The target is the peptidase S24/S26A/S26B/S26C domain-containing protein from an unclassified Variovorax.

Target sequence, possibly one domain of the protein: MEGAMNYPISMFRVIDASMTSPDSEAQYSFPEGTVLLVDPNRSVDPGDFVIAKDVDTQQATFKRLAYDGGRWYLRPLNPNFKTVEIDDPKLRIIGRVTEYQCVGRL

Starting minibinder sequence: MKEKLEKLLKEIEEYKKSKKFKAYRKFIFKAGLVLFNVLEALGLVKKNGDFYEYPMNGSLSNPSDEEKQKLLDYLENQVKELIKKV

Modelled complex:
Amino acid sequence: MEGAMNYPISMFRVIDASMTSPDSEAQYSFPEGTVLLVDPNRSVDPGDFVIAKDVDTQQATFKRLAYDGGRWYLRPLNPNFKTVEIDDPKLRIIGRVTEYQCVGRL
Amino acid sequence: MKEKLEKLLKEIEEYKKSKKFKAYRKFIFKAGLVLFNVLEALGLVKKNGDFYEYPMNGSLSNPSDEEKQKLLDYLENQVKELIKKV
């Protein structure tokens, strides 16, 4: 558990659409090109934006953490992508997104 | 690209001399973003899943002044090395 929480702080540039909301009235949207600042040593709560480790590929994924009905989920903002149930956020979550800079929309 | 790195180097040196570390998280993000953009343009960033990633050597959660200094030293060294390449 603690070993997964010892990653250094990192910056990530988003290159997929899973966190781009198609709803123009959405509070949050993180389109391709958005840069994220990720802190592996911050606690995480439901509603936080997180980088998590995909169990199967061991690769990073950017999602919103949710707790619902006694179970934890990684939710995309894009409804065309699947919500994934996770076992233990402390084992799966690499870090909390604490800052971001988006490409502007015109 | 070299001019942006030289400007950043000067900013980091001045920030370290202040030793007040005001707006530390915002400064680290600003510095990291400049470095990340240069590294990306040079093709030197890592791909990790659906991301290009720049790992930085440091902590943001309640860092001591010593930990802040270490990350700033790391970033300063990264800038100096990139200036040699561009």

Every structure and every effect on binding described here is a computed prediction, not a measurement.

The first candidate, N48D+L60E, uses the starting binder as its template. Binder Asn48 hydrogen-bonds to the backbone of target Ala60, and binder Leu60 rests against target Ile9 and Leu37. The variant shows poorer predicted binding and has no reliable placement. Glutamate probably suits those hydrophobic neighbors badly, especially with target Asp39 nearby, though either substitution could be responsible.

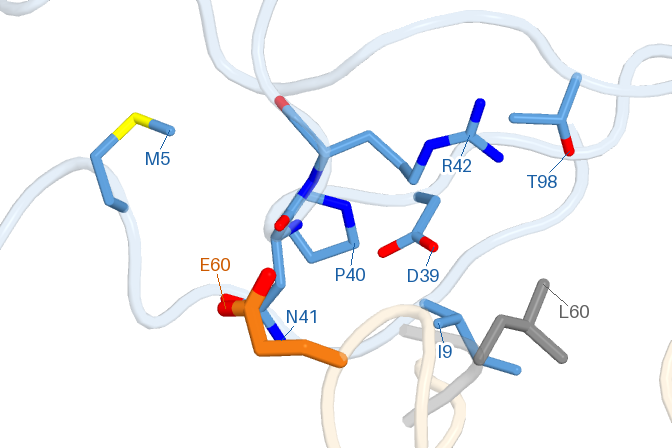
L60E, laid onto the template's pose near target Ile9, Asp39 and Arg42, with the old side chain gray, the new one orange and target residues blue. Here and below, any dashes link polar atoms that lie close in one sampled model; the text follows the consensus of the predictions, so the two can differ.

L71S replaces a leucine in the binder's third helix that only grazes target Ile9. The likely effect is that binding gets weaker. The serine makes no lasting contact, and binder Ser61 loses hydrogen bonds to target Asp39 and Asn41. The leucine may help support the loop that carries Ser61.

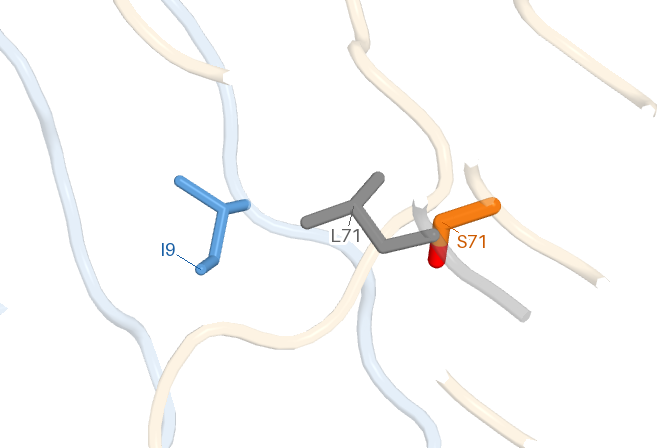
L71S beside target Ile9.

In F36R+P55L, the outgoing Phe36, on the binder's second helix, covers target Met11, Phe12, Arg13 and Val35, while Pro55 brushes target Pro8, Ile9 and Ser10. Our model suggests that the pair greatly hinders recognition of the target, leaving the binder's position uncertain. A plausible cause is the positive charge placed on a largely hydrophobic patch beside target Arg13, although P55L may contribute.

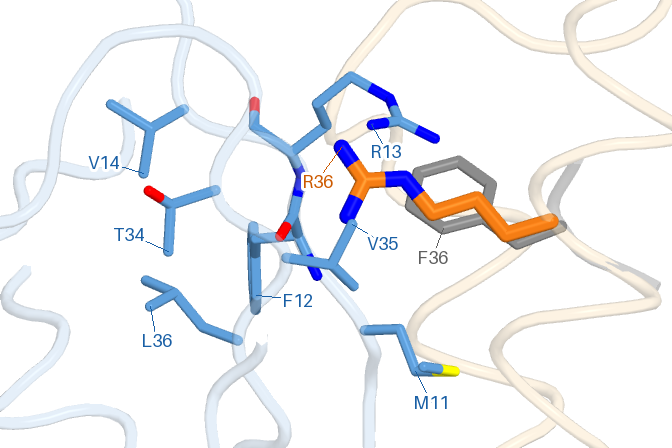
F36R, laid onto the template's pose near target Met11, Phe12, Arg13 and Val35.

L33A+F36I changes Phe36 together with Leu33, which lies a helical turn away against target Met11 and Val35. The variant shows much poorer predicted binding, and no dependable complex emerges. Shrinking both side chains probably leaves their shared hydrophobic patch underfilled.

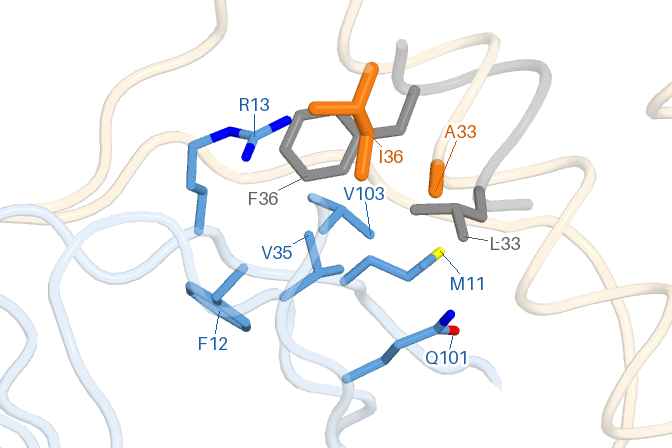
L33A+F36I near target Met11, Phe12, Arg13 and Val35.

F29W+M56N alters a helix residue and a loop residue. Binder Phe29 sits among target Met11, Leu37, Glu99, Tyr100 and Gln101, while binder Met56 touches target Ile9 and Met11 and pairs its backbone with Ile9. The likely effect is that binding gets weaker. The binding geometry is unresolved, so tryptophan may crowd the site, asparagine may be too polar, or both.

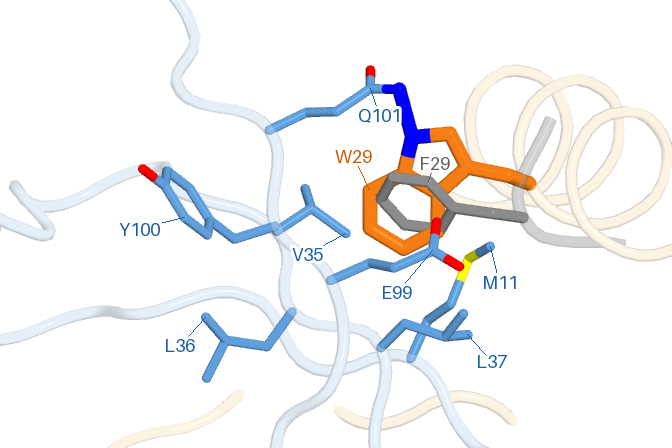
F29W among target Met11, Leu37, Glu99, Tyr100 and Gln101.

L33K+Y52I replaces the leucine over target Met11 and Val35, and a tyrosine in the binder's second strand. Tyr52 pairs its backbone with target Arg13 and leans on target Ile15. Our model suggests that this combination severely hinders recognition, and it cannot place the binder with confidence. Burying a lysine is generally costly, and isoleucine may not reproduce the ring's packing.

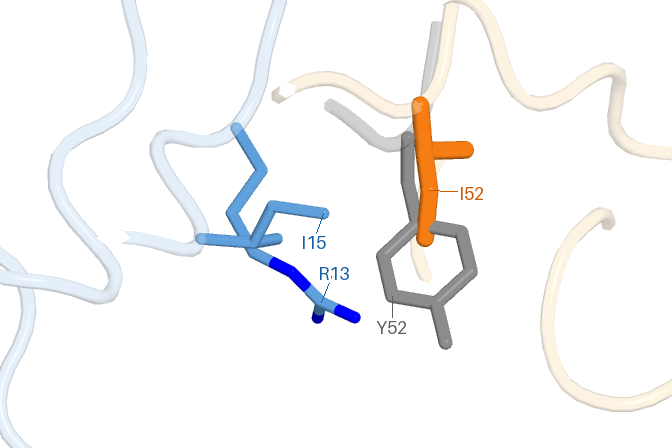
Y52I beside target Arg13 and Ile15.

S61T adds a methyl group to a binder loop serine that hydrogen-bonds to target Asp39 and to the backbone of Asn41. The variant shows essentially unchanged predicted binding. Threonine keeps the Asp39 bonds and still touches Asn41, but no longer hydrogen-bonds to it. Retaining the hydroxyl probably preserves what matters most. The template keeps serine.

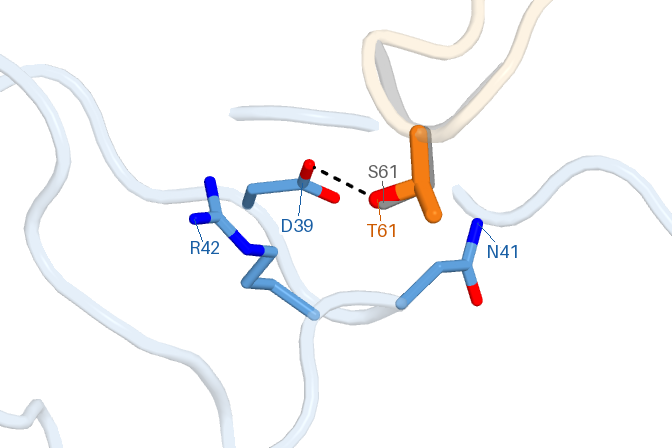
S61T with target Asp39, Asn41 and Arg42.

D50E+L60N changes two binder loop residues. Asp50 pairs its backbone with target Ile15 and lies close to the like-charged target Asp16, while Leu60 covers target Ile9 and Leu37. The likely effect is that binding gets weaker, with no trustworthy arrangement of the chains. Glutamate retains the charge clash and asparagine gives up hydrophobic surface, but their effects cannot be separated.

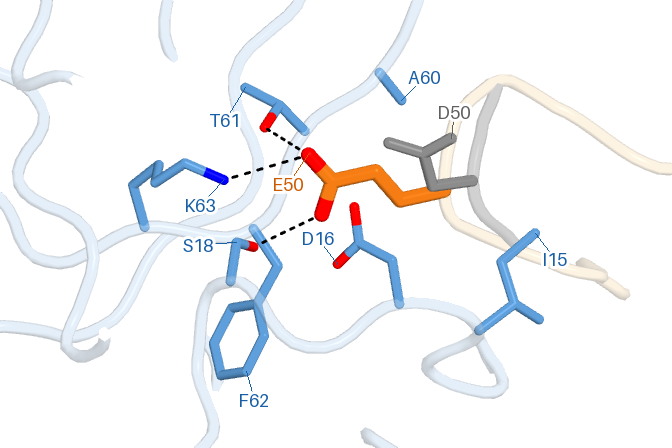
D50E near target Ile15, Asp16, Thr61 and Lys63.

Y52E changes only the tyrosine that lies along target Arg13 and Ile15. Our model suggests that it strongly hinders recognition, and the docking becomes uncertain. Although glutamate might seem a good partner for Arg13, the position apparently needs a broad surface against Ile15 more than an opposite charge.

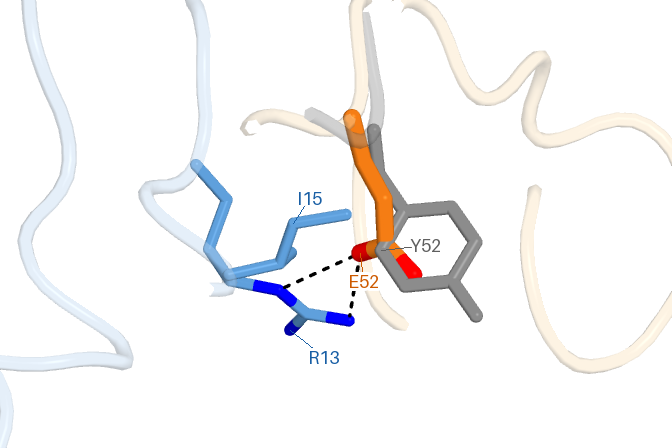
Y52E beside target Arg13 and Ile15.

F29N+Y52F replaces the phenylalanine reaching from target Met11 to Tyr100 and removes the hydroxyl from the tyrosine on target Ile15. The variant shows much poorer predicted binding and no well-defined complex. Losing the Phe29 ring is the more drastic chemical change, but Y52F cannot be assumed harmless.

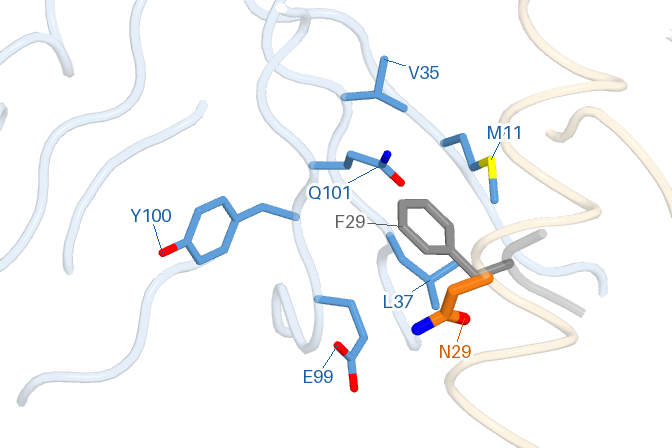
F29N among target Met11, Leu37, Glu99 and Tyr100.

Y52M puts a flexible hydrophobic side chain in place of the ring on target Ile15. The likely effect is that binding gets weaker. The backbone still pairs with target Arg13, but the Ile15 packing disappears. Hydrophobicity alone seems insufficient, and the shape of tyrosine probably matters.

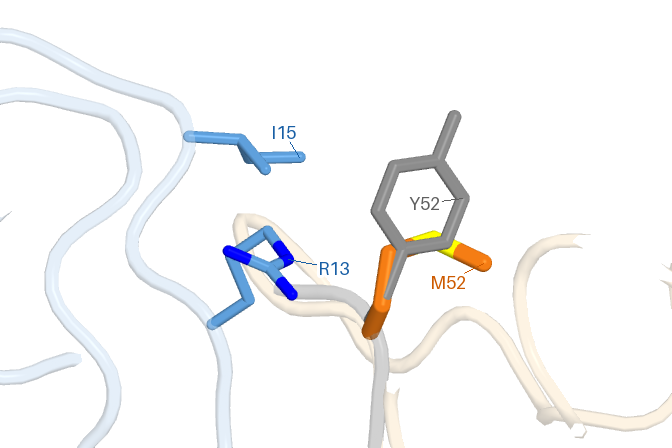
Y52M beside target Arg13 and Ile15.

F36L+L60A trims the binder residues covering target Met11, Phe12, Arg13 and Val35 in one spot and Ile9 and Leu37 in another. Our model suggests that the pair hinders recognition, and no convincing placement results. Both replacements remain nonpolar, so lost volume or altered shape is the likely problem.

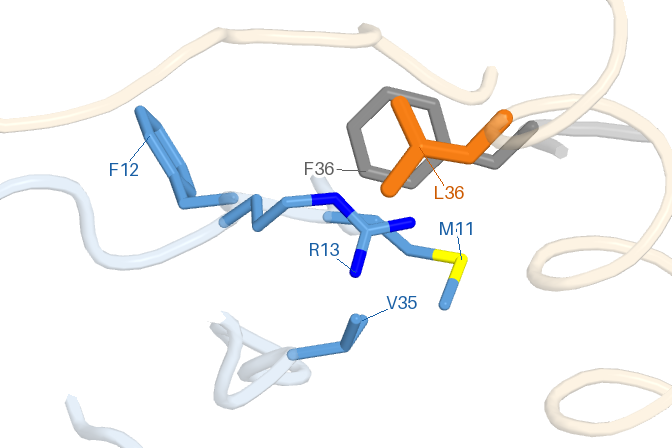
F36L near target Met11, Phe12, Arg13 and Val35.

N57R changes a binder loop asparagine that makes only glancing contact with target Pro8. The variant shows better predicted binding and becomes the template. The arginine has no persistent partner on the target, but binder Pro55 now settles against target Pro8, and binder Leu71 against target Ile9. The benefit may be indirect, through the loop's conformation.

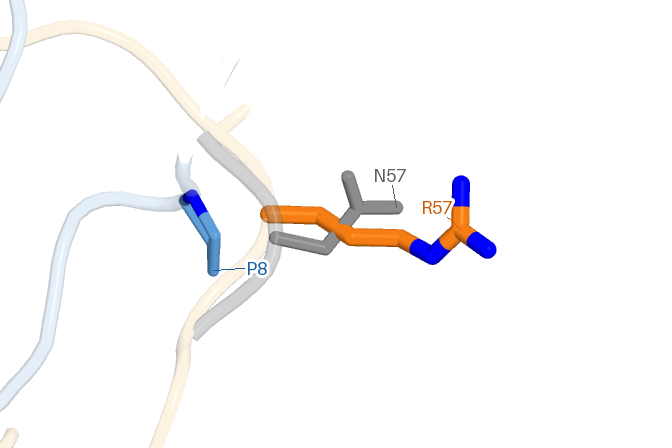
N57R beside target Pro8.

N48W+D50I removes the asparagine bonded to the backbone of target Ala60 and the aspartate beside target Ile15 and Asp16. The likely effect is that binding gets weaker than the new template's. Tryptophan reaches target Gln59, but isoleucine merely skims target Met11 and Ala60. The hydrogen bonds at both positions vanish, as does the packing of binder Pro55 and Leu71. Relieving the charge clash apparently cannot make up for these losses.

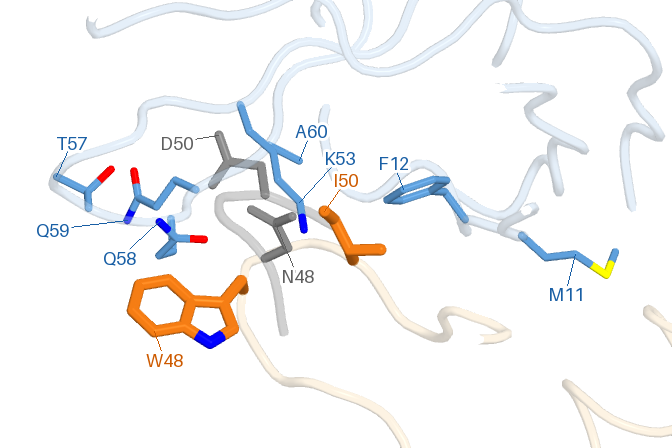
N48W+D50I, with the old binder laid onto the new pose, near target Met11, Gln59 and Ala60.

S61D swaps the hydroxyl that bonds to target Asp39 for a carboxylate. Our model suggests that it greatly hinders recognition. The aspartate forms a salt bridge with target Arg42, but the bonds to Asp39 and Asn41 are gone, along with a salt bridge between binder Lys26 and target Glu99. Unlike serine or threonine, aspartate has no side-chain hydrogen-bond donor for Asp39 and probably repels it.

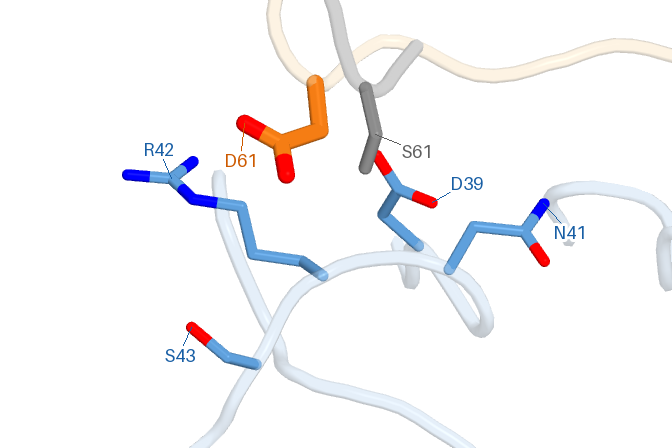
S61D with target Asp39, Asn41 and Arg42.

F51N+Y54W alters the binder's second strand. Phe51 contacts target Phe12, Val14, Ala60, Thr61 and Phe62, while Tyr54 lies against target Met11 and pairs with its backbone. The variant shows better predicted binding, and both substitutions enter the template. Asn51 touches only Phe12, and Trp54 preserves the Met11 interactions. Binder Asp50 gains a hydrogen bond to target Thr61, and binder Asn48 meets target Gln59. The smaller residue may let its neighbors approach, or the larger ring may cover Met11 better, so neither earns the credit alone.

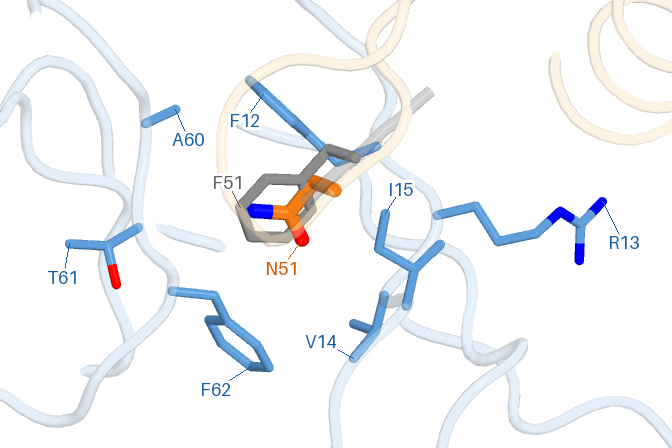
F51N near target Phe12, Val14, Ala60, Thr61 and Phe62.

N48A+Y52Q replaces the asparagine that now touches target Gln59 and bonds to Ala60, along with the tyrosine on target Ile15. The likely effect is that binding gets weaker. Alanine loses the hydrogen bond and makes only faint contact. Glutamine, like methionine before it, keeps the backbone pairing with target Arg13 but loses Ile15. Either loss could explain the decline.

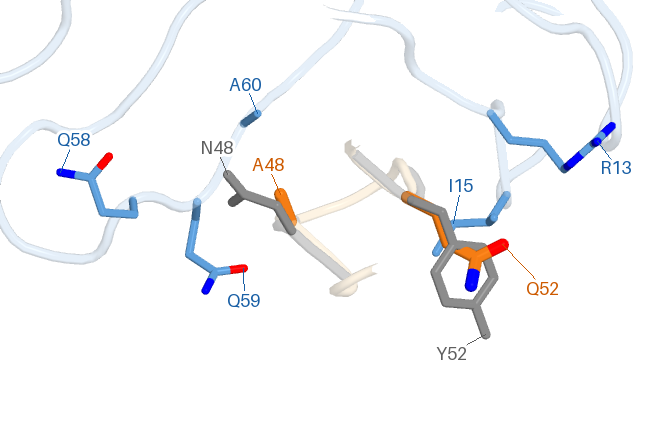
N48A+Y52Q near target Arg13, Ile15, Gln59 and Ala60.

N37M+P63A changes a helix asparagine that hydrogen-bonds to target Arg13 and a loop proline with no regular target contact. Our model suggests that the pair enhances recognition, and it becomes the template. Met37 gives up the hydrogen bond and reaches target Val103. Binder Ala63 remains out of contact, while nearby Ser61 now touches target Arg42. Added hydrophobic packing, a relaxed loop, or both may be responsible.

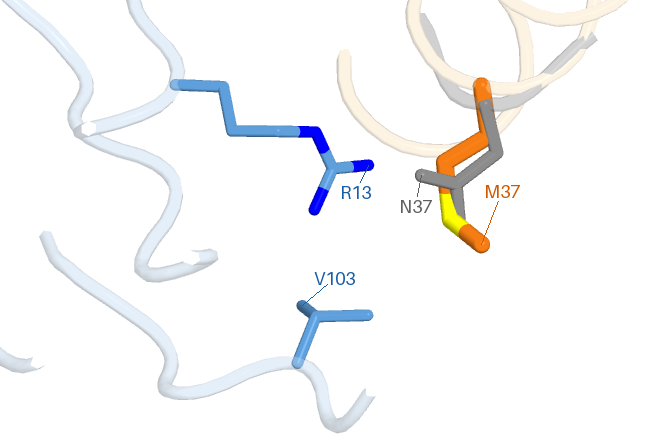
N37M with target Arg13 and Val103.

L60I substitutes an isomer for the binder leucine, which now contacts target Ile9, Leu37 and Asp39. The variant shows poorer predicted binding and is not retained. Isoleucine keeps Ile9 and Leu37 but loses Asp39. Branching nearer the backbone probably fits this site less well, even at the same size.

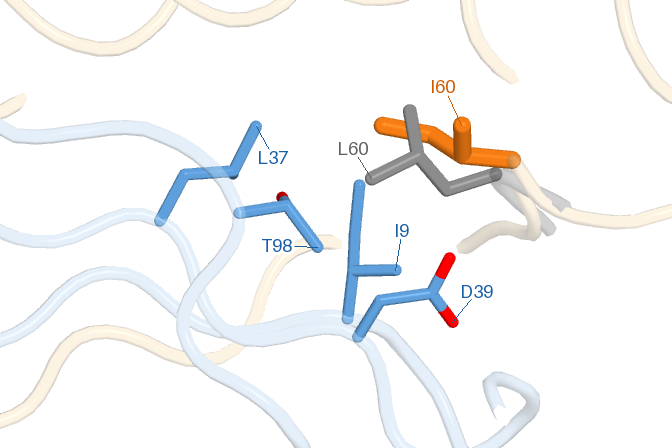
L60I near target Ile9, Leu37 and Asp39.

The best design carries N37M+F51N+Y54W+N57R+P63A. It is predicted to bind far better than the starting binder, with a confidently modelled interface.

Final sequence: MKEKLEKLLKEIEEYKKSKKFKAYRKFIFKAGLVLFMVLEALGLVKKNGDNYEWPMRGSLSNASDEEKQKLLDYLENQVKELIKKV

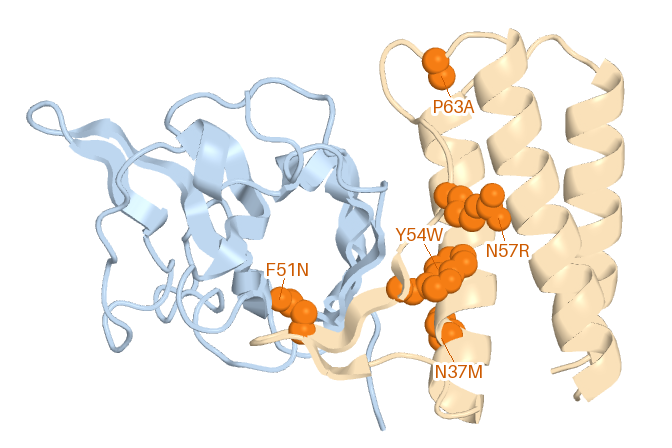
The final complex, with the target pale blue, the binder pale orange and side chains that differ from the start shown as orange spheres.

The predictions favor a binder that pairs its backbone along target Ile9, Met11, Arg13 and Ile15 while a helix covers the adjoining hydrophobic surface. On that helix they favor Phe29, Leu33 and Phe36 over the patch formed by target Met11, Val35 and Leu37, although these positions are only tested in paired substitutions. Binder position 52 prefers tyrosine against target Ile15, position 60 prefers leucine against target Ile9 and Leu37, and position 61 wants a small hydroxyl side chain for target Asp39.

Around this core, the favored design keeps binder Asn48 and Asp50 for hydrogen bonds to target Ala60 and Thr61, and Leu71 beside target Ile9. Its salt bridges join binder Arg25 and Lys26 to target Glu99, binder Glu40 to target Arg13, and binder Asp50 to target Lys63. The predicted gains come from Arg57, from Asn51 with Trp54, and from Met37 with Ala63, so even a well-packed ring such as Phe51 can be dispensable.

The predictions argue against shrinking or charging the hydrophobic residues at binder positions 29, 33, 36 and 60, against removing the ring at 52, and against placing an acid opposite target Asp39, even when it gains a salt bridge.